# Binder mutants against an anti-sigma factor antagonist (Leptospiraceae bacterium)

Target sequence: MNQNIIPYFLDNDHGILRSNSSNVELMALVEEQESGLKIRFHGSLGLENHRELRRVLEDVLARTSRNQILVDLSRVTSISSSGFGALVDFRHRLQGSQRSLRLCNLSADCRQVLHLLNLNTIFDIC

Starting binder sequence: SLSSFSRAFVKAMAKNLFPDPEEREKFIEKFPFSFTEEEVEEIEDKSGGNLKEIMKRFKELFQKKYEESQ

Folding the sequences together gives this model.
């Protein structure tokens, strides 16, 4: 059975996907699963795109009623403190509406940063 | 729901195809759209970590699926 995966692109023009080749600063794939909503990010999550990351996460919050959100980080090469900060805020917003967040497939390097920031007890990791 | 995400993606992709907003909305409502895991993985693998290339390949695949739906 084919799965339904939707790409979600943001560029510098306030999160509007453009057909003409503007600079793509963040890319995510959104997939409805039986267990909840899965979001797969690509590239890096850091100071250079943390505002775009927050916009994607806010828009996802507005569009889904699913109670379980899984963020798949298997295609993410690095996450800085500003990237993790965006994810912490997202977690807090989900908790306010009785929804949960899991972070999955963190690379060893990204997991080490998570530990250095003392966030390993905050997130549900898989 | 997934249809809300699909509508957003199709609306963004359809801007240049359907300048008339009324025709664009009719298209969005008639054309449910998504990609399979296999299609996504192929695009990811062929593009590497290049976000511009990923976007280009998704746009090309969207256009192909649209043409096939006509």
């Amino acid at each position: 059975m084919n799965q339904n995966i939707i790409p979600y692109f943001l560029d510098n023009d306030h999160g509007i996907l453009r057909s003409n080749s503007s600079n793509v600063e963040l890319m995510a794939l959104v997939e409805e699963q039986e267990s909840g909503l899965k979001i797969r990010f690509h590239g890096s999550l850091g100071l250079e795109n943390h505002r775009e990351l927050r916009r994607v996460l806010e828009d996802v919050l507005a569009r889904t009623s699913r109670n379980q959100i899984l963020v798949d980080l298997s295609r993410v090469t690095s996450i800085s403190s500003s990237g993790f900060g965006a994810l912490v805020d997202f977690r807090h917003r989900l908790q306010g509406s009785q929804r949960s967040l899991r972070l999955c497939n963190l690379s060893a390097d990204c997991r080490q940063v998570l530990h250095l920031l003392n966030l390993n007890t905050i997130f549900d990791i898989c | 729901s997934l249809s809300s995400f699909s509508r957003a993606f199709v609306k963004a992709m359809a801007k240049n195809l359907f300048p008339d907003p009324e025709e664009r909305e009719k298209f969005i409502e008639k054309f449910p759209f998504s990609f399979t895991e296999e299609e996504v993985e192929e695009i990811e693998d062929k593009s590497g970590g290049n976000l511009k290339e990923i976007m280009k390949r998704f746009k090309e695949l969207f256009q192909k699926k649209y043409e096939e739906s006509q």

The structures and the binding outcomes on this page were all computed; no measured affinities support them.

## Helices 3 and 4 beside Arg40, Arg75 and Asp11

This mutant carried glutamate 44 to methionine and methionine 55 to lysine. Against the starting design, it was predicted to bind tighter, and it became the baseline. On helix 3, Glu44 had formed salt bridges with the target's Arg40 and Arg75 and a hydrogen bond to His42. Met44 gave these up and packed on the target's Met27, His42 and Arg75. On helix 4, Lys55 kept Met55's packing on the target's Phe9 and Val24 and added a salt bridge with Asp11. That new charge pair may have helped, but the two mutations were not separated.

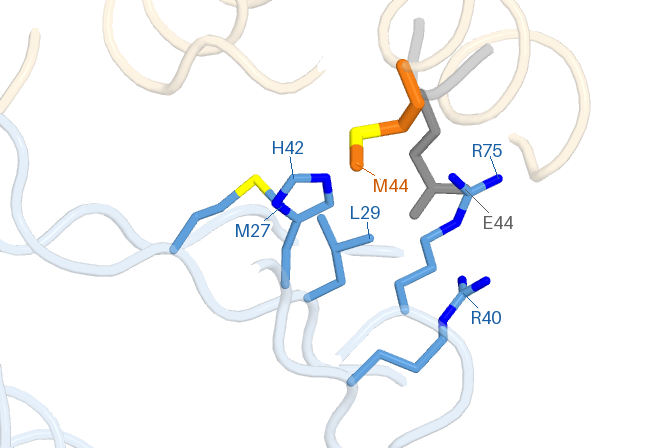
Close-up of glutamate 44 to methionine, with the old side chain gray, the new one orange, and the target's Met27, Leu29, Arg40, His42 and Arg75 blue. In every panel, a dashed line is a polar contact in that particular model; a bond that most other predictions lack is treated as absent in the text.

## The loop into helix 3, and its surroundings

The next mutant combined serine 34 to glycine with glutamate 67 to aspartate. Its recognition of the target was predicted to equal the baseline's, so the baseline stayed. Ser34, in the loop before helix 3, had hydrogen-bonded to the backbone of the target's Gln3 and packed on Asn4. Gly34 only brushed Gln3 and Ile5. Residue 67, on helix 4, had no steady target contact either way. The serine's contacts were apparently worth little here.

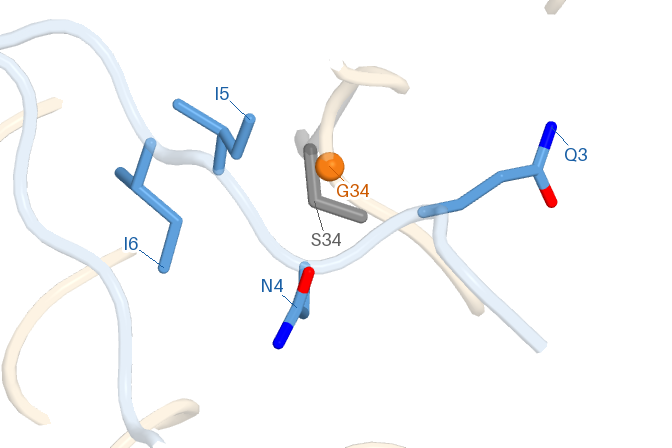
Close-up of serine 34 to glycine, with the target's Gln3, Asn4, Ile5 and Ile6.

Three mutations came next: asparagine 16 to valine, lysine 52 to histidine and lysine 65 to glutamine. Introducing them was expected to weaken binding, and the baseline was kept. Asn16 on helix 1 had lightly touched the target's Phe9; on helix 4, Lys52 had done the same with Ser22 and Val24, and Lys65 with Gln3. All three replacements lost steady contact, while the backbone of Ser4 gained a hydrogen bond to Arg63. Losing several light polar contacts together may explain the decline.

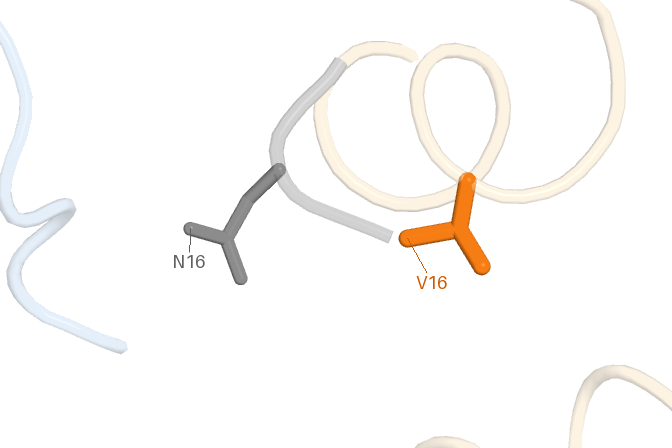
Close-up of asparagine 16 to valine, the old binder laid onto the new pose, with no target residue close enough to be drawn.

Another triple mutant held asparagine 16 to leucine, phenylalanine 35 to leucine and methionine 44 to leucine. These changes were predicted to make binding much weaker, and the baseline stood. In the baseline, Phe35 paired backbone to backbone with the target's Asn4 and Ile5 and packed on Pro7, while Met44 packed on Met27, His42 and Arg75. The model could not place the three leucines reliably, so the contacts offer no explanation.

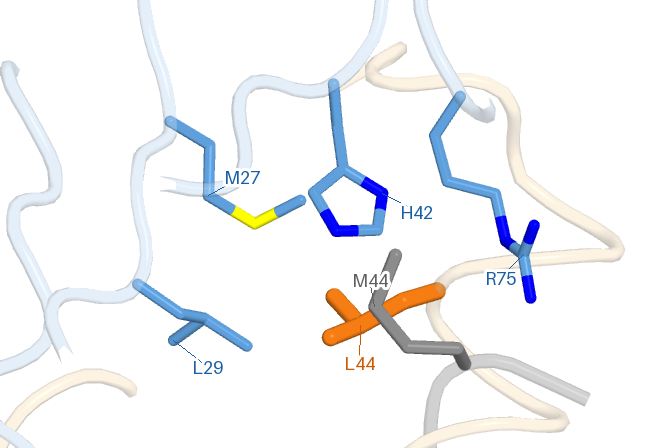
Close-up of methionine 44 to leucine, with the target's Met27, Leu29, His42 and Arg75.

Glutamate 37 to lysine was then paired with methionine 44 to valine. In silico, affinity declined sharply relative to the baseline, which was retained. Glu37, on helix 3, had packed on the target's Ile5 and formed a salt bridge with Arg40, despite the like charge of Glu31 nearby. The mutant's interface could not be modelled with confidence. A likely problem is that Lys37 brings a positive charge towards Arg40, though the valine may have contributed.

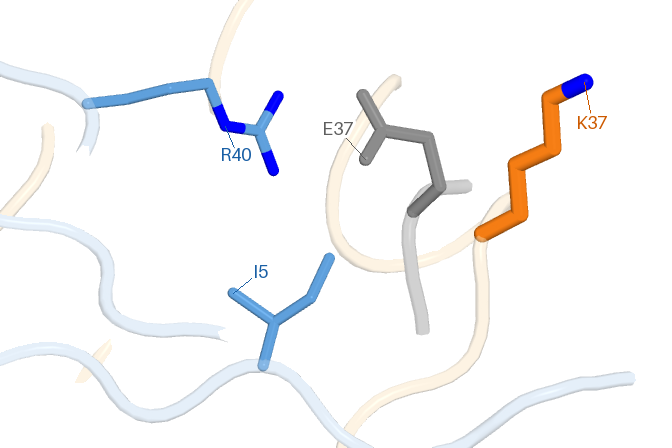
Close-up of glutamate 37 to lysine, the variant laid onto the earlier design's pose, with the target's Ile5 and Arg40.

## The start of helix 1

Serine 4 to proline was combined with serine 34 to glycine. This mutant was predicted to bind tighter than the baseline and replaced it. Ser4, at the start of helix 1, had no steady target contact, whereas Pro4 packed on the target's Arg63. Gly34 again made only light contacts, with Gln3, Asn4, Ile5 and Ile6, and Lys55 gained a hydrogen bond to the backbone of Ser19. Since glycine 34 had earlier come out even alongside another mutation, proline 4 is the likelier source of the gain, though it was not tested alone.

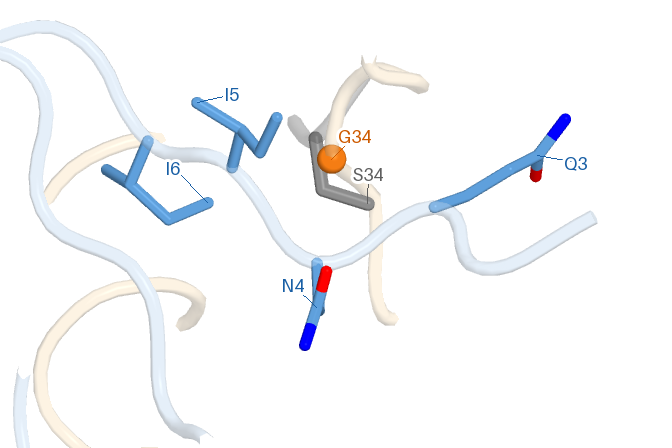
Close-up of serine 34 to glycine, with the target's Gln3, Asn4, Ile5 and Ile6.

Further along helix 1, serine 6 to alanine accompanied phenylalanine 9 to leucine. Predicted recognition of the target matched the baseline, which stayed in place. Phe9 had packed on the target's Ile6 and Pro7; Leu9 packed on Ile6, Tyr8 and Val30. Residue 6 made only light contacts before and after. Ser3 gained a hydrogen bond to Glu32, and Val10 and Met13 gained packing on Ile6 and Pro7. Against that, Pro4, Phe5 and Ala12 lost packing on Arg63, Ile6 and Leu17. These gains and losses may have cancelled out.

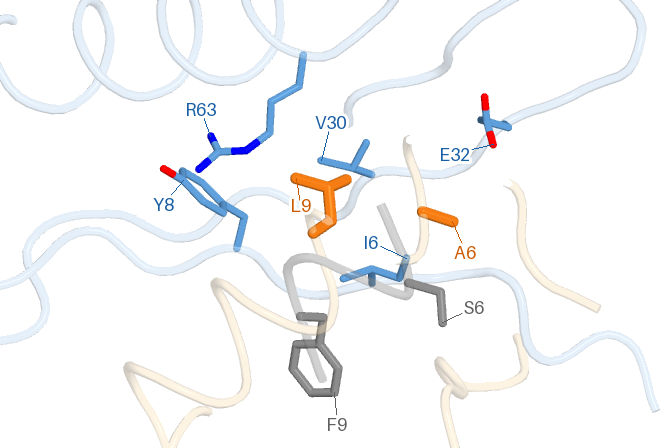
Close-up of phenylalanine 9 to leucine and serine 6 to alanine, the old binder laid onto the new pose, with the target's Ile6, Tyr8, Val30, Glu32 and Arg63.

Methionine 13 to glutamate was joined by phenylalanine 35 to valine. Introducing the pair was expected to weaken binding greatly, and the baseline was unchanged. On helix 1, Glu13 exchanged a light touch on the target's Ser19 for one on Arg18. In the loop, Val35 kept the backbone pairing with Asn4 and Ile5 but packed on Ile5 instead of Pro7. Lys55 gained a salt bridge with Asp11 and Phe62 packed on Pro7, while Ala12 lost Leu17. Valine's smaller, non-aromatic side chain may be part of the reason.

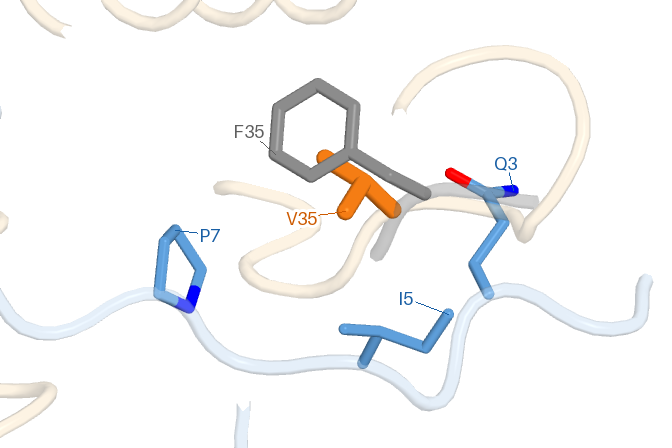
Close-up of phenylalanine 35 to valine, with the target's Gln3, Ile5 and Pro7.

## Helices 4 and 1 against the target's strands

On helix 4, leucine 51 to valine was tried with lysine 65 to phenylalanine. The two were predicted to make binding weaker, and the baseline remained. Leu51 had packed on the target's Val24, Glu25 and Leu26; Val51 kept only Glu25. Phe65 lost Lys65's light touch on Gln3. Ser3 and Ser6 gained hydrogen bonds to Glu32 and Phe9 reached Tyr8, but Pro4 lost Arg63 and Phe5 lost Ile6 and Tyr8. The shorter valine probably covered less nonpolar surface.

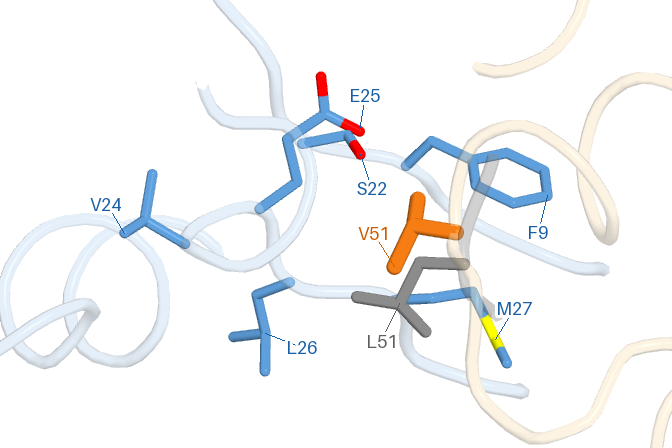
Close-up of leucine 51 to valine, with the target's Phe9, Ser22, Val24, Glu25, Leu26 and Met27.

Back on helix 1, alanine 8 to asparagine was paired with phenylalanine 9 to isoleucine. In silico, affinity fell far below the baseline's, and the baseline was kept. Asn8 lost a light contact with the target's Leu17 but still touched Arg63. Ile9 packed on Ile6 and Tyr8, where Phe9 had used Ile6 and Pro7. Ser3, Val10 and Met13 gained contacts with Glu32, Ile6 and Pro7, while Pro4 lost Arg63 and Phe5 lost Ile6 and Tyr8. These shifts do not account for so large a drop.

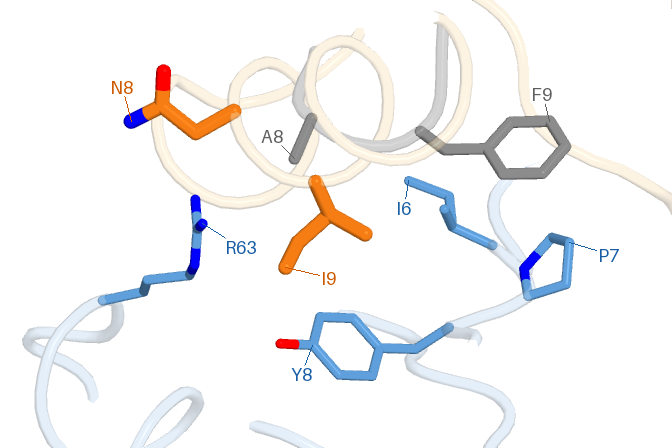
Close-up of phenylalanine 9 to isoleucine and alanine 8 to asparagine, the old binder laid onto the new pose, with the target's Ile6, Pro7, Tyr8 and Arg63.

Phenylalanine 5 to tyrosine was combined with glycine 34 to aspartate. Against the baseline, this mutant was predicted to bind much more weakly, so it was not carried forward. Phe5, on helix 1, had been widely buried, packing on the target's Ile6, Tyr8, Val30, Glu32, Leu37, Val60, Arg63 and Thr64. The model gave no dependable placement for either new residue. Tyrosine's extra polar group may suit this largely nonpolar site poorly, but Asp34 could equally be involved.

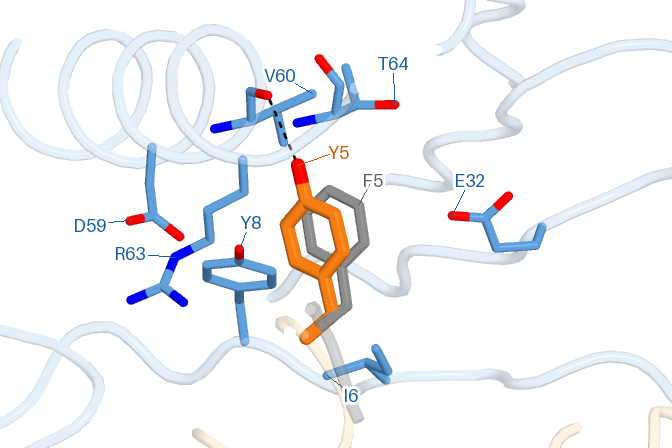
Close-up of phenylalanine 5 to tyrosine, with the target's Ile6, Tyr8, Glu32, Asp59, Val60, Arg63 and Thr64.

Phenylalanine 9 to leucine returned, now with asparagine 50 to aspartate. Recognition of the target was predicted to improve over the baseline, and this mutant took its place. Leu9 again packed on the target's Ile6, Tyr8 and Val30, and Val10 joined it on Ile6. Ser3 and Ser6 gained hydrogen bonds to Glu32, while Pro4 lost Arg63 and Phe5 lost Ile6 and Tyr8. Residue 50, in the loop before helix 4, had no steady contact before or after. Ser6's bond, unavailable to the earlier alanine, may have helped.

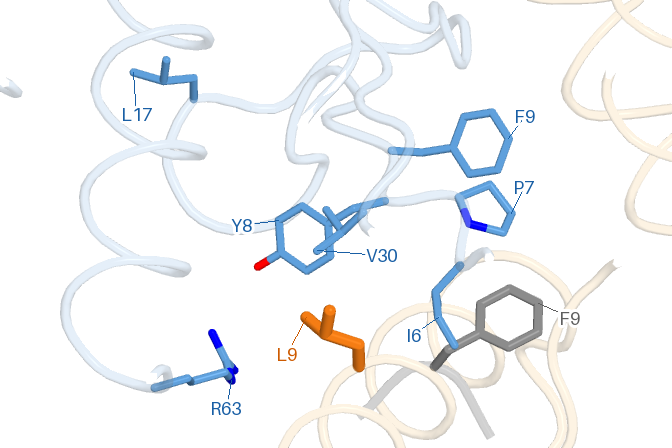
Close-up of phenylalanine 9 to leucine, with the target's Ile6, Pro7, Tyr8, Phe9, Leu17, Val30 and Arg63.

## The loop before helix 4, and the helices around it

Isoleucine 28 to threonine, glycine 49 to asparagine and phenylalanine 58 to tyrosine were introduced together. Binding was expected to improve, and the mutant became the baseline. In the loop, Gly49 had only brushed the target's His42; Asn49 hydrogen-bonded to His42 and to the backbone of Gly43, and packed on Gly43. On helix 4, Tyr58 kept Pro7 but lost Phe9 and Leu29. Asn16 and Leu51 gained packing on Phe9, and Lys55 a salt bridge with Glu25, while Leu51 and Lys55 left Val24. Residue 28, on helix 2, made no steady contact. Asn49's polar contacts are a plausible source of the gain.

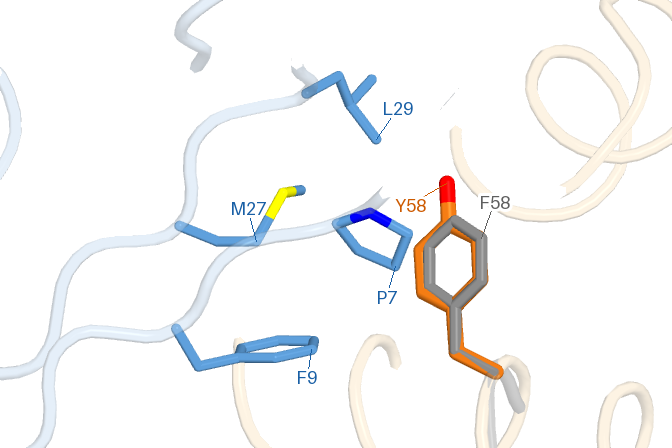
Close-up of phenylalanine 58 to tyrosine, with the target's Pro7, Phe9, Met27 and Leu29.

Two charge reversals followed: lysine 46 to glutamate on helix 3 and lysine 52 to glutamate on helix 4. Together they were predicted to make binding far weaker, and the baseline held. Neither lysine had a steady target contact, and Glu52 only grazed the target's Ser22. Leu51 regained Val24, but Leu2 lost Asn4, and Asn49 lost both its packing on Gly43 and its hydrogen bond to that backbone. The swing in charge may matter, though no direct contact shows how.

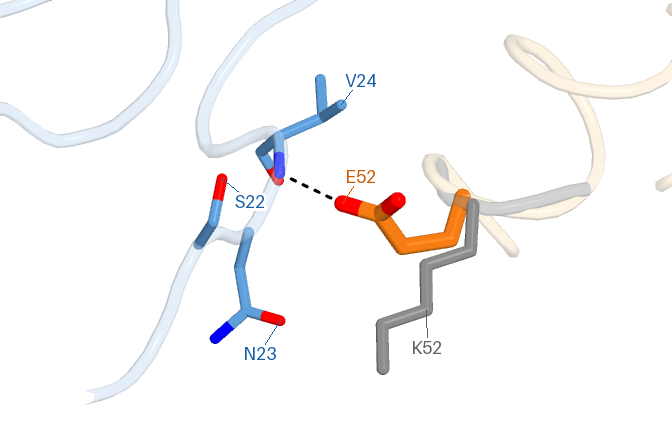
Close-up of lysine 52 to glutamate, with the target's Ser22, Asn23 and Val24.

Serine 6 to alanine reappeared, this time with glutamine 63 to lysine. In silico, affinity declined steeply relative to the baseline, which stayed. Ser6 had by now hydrogen-bonded to the target's Glu32; Ala6 only touched Ile6 and Glu32. Residue 63, on helix 4, had no steady contact either way. Leu2 lost Asn4 and Asn49 lost its Gly43 contacts, while Leu51 and Tyr58 gained packing on Val24 and Phe9. Losing the polar partner for Glu32 may be part of the cause.

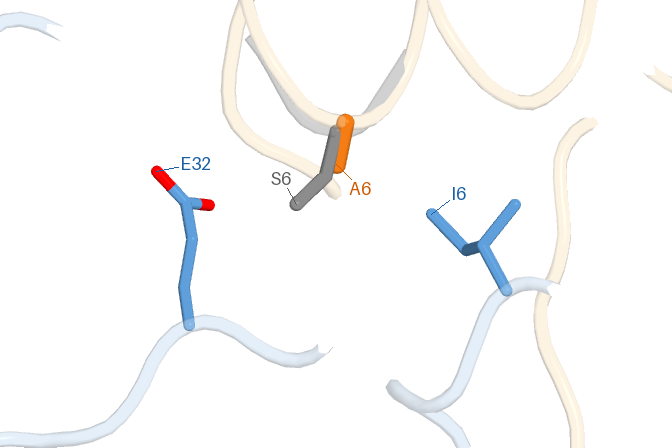
Close-up of serine 6 to alanine, with the target's Ile6 and Glu32.

The following mutant had asparagine 16 to alanine, phenylalanine 35 to tyrosine and glutamate 41 to tyrosine. It was predicted to bind more weakly than the baseline, which was retained. Ala16 still packed on the target's Phe9 but lost Asn16's hydrogen bond to Asp11. Tyr35 kept the backbone pairing with Asn4 and Ile5 and the packing on Pro7. On helix 3, Tyr41 packed on Arg75, but Met44 lost that residue, and Asn49 lost its bond to the Gly43 backbone. The missing polar contacts may explain the decline.

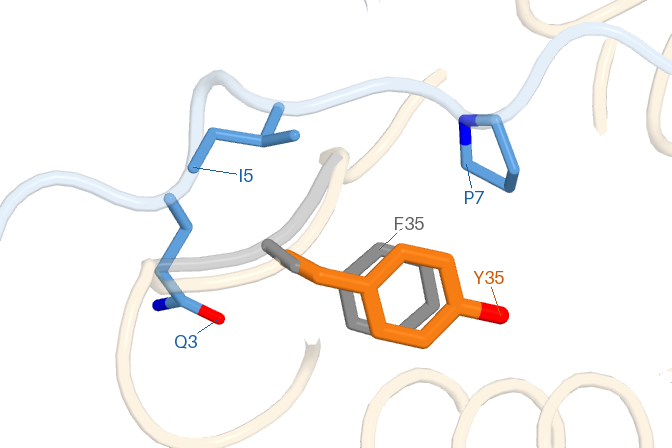
Close-up of phenylalanine 35 to tyrosine, with the target's Gln3, Ile5 and Pro7.

Asparagine 16 to lysine was tested with phenylalanine 35 to histidine. Recognition of the target was predicted to be much poorer than the baseline's, so the baseline was left as it was. Lys16 packed on the target's Phe9 and Leu10 but lost the hydrogen bond to Asp11. His35 preserved Phe35's listed contacts. Ile54 gained Met27 and Ala12 lost Tyr8. These modest changes do not explain the size of the drop.

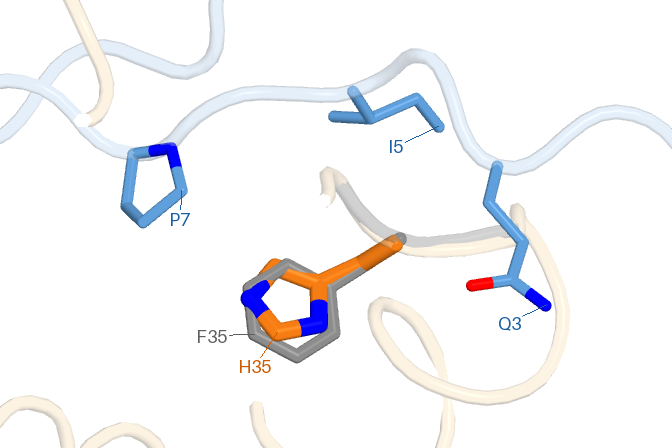
Close-up of phenylalanine 35 to histidine, with the target's Gln3, Ile5 and Pro7.

The overall best was therefore the mutant that brought in Thr28, Asn49 and Tyr58, on top of Pro4, Leu9, Gly34, Met44, Asp50 and Lys55. It was predicted to bind far more strongly than the starting design.

Final binder sequence: SLSPFSRALVKAMAKNLFPDPEEREKFTEKFPFGFTEEEVEEIMDKSGNDLKEIKKRYKELFQKKYEESQ

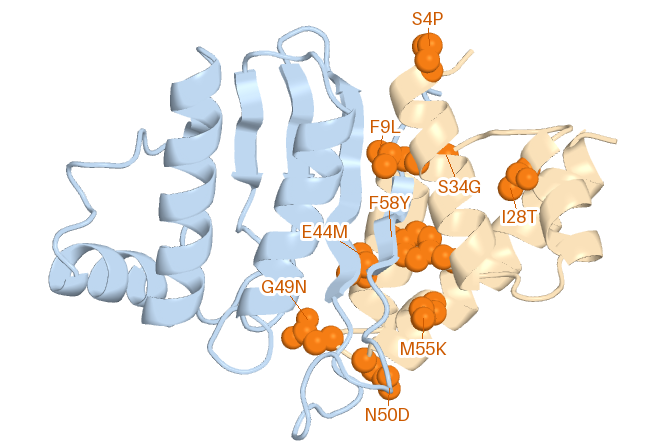
The whole final complex, with the target pale blue, the binder pale orange, and the side chains that differ from the start shown as orange spheres.

## What this target wants from a binder

The predictions favor a nonpolar helix 1 face, with phenylalanine at 5 and leucine at 9 against the target's strands, and serine at 6 to meet Glu32. They favor asparagine at 16, near Phe9 and Asp11; all four replacements came with weaker predicted binding, though always alongside other mutations. Phenylalanine at 35 is the safest choice by Pro7, since leucine, valine, tyrosine and histidine all appeared in weaker mutants.

On helix 3, glutamate at 37 suits Arg40, and methionine at 44 suits the patch of Met27, His42 and Arg75. On helix 4, leucine at 51 offers nonpolar cover and lysine at 55 can pair with acidic Asp11 or Glu25. Asparagine at 49 supplies polar contacts to His42 and Gly43.

The predictions advise against a positive charge at 37, and against reversing the lysines at 46 and 52 together. Glycine at 34 looks acceptable, while aspartate there remains doubtful. Most mutations were tested in company, so these are preferences, not proven rules.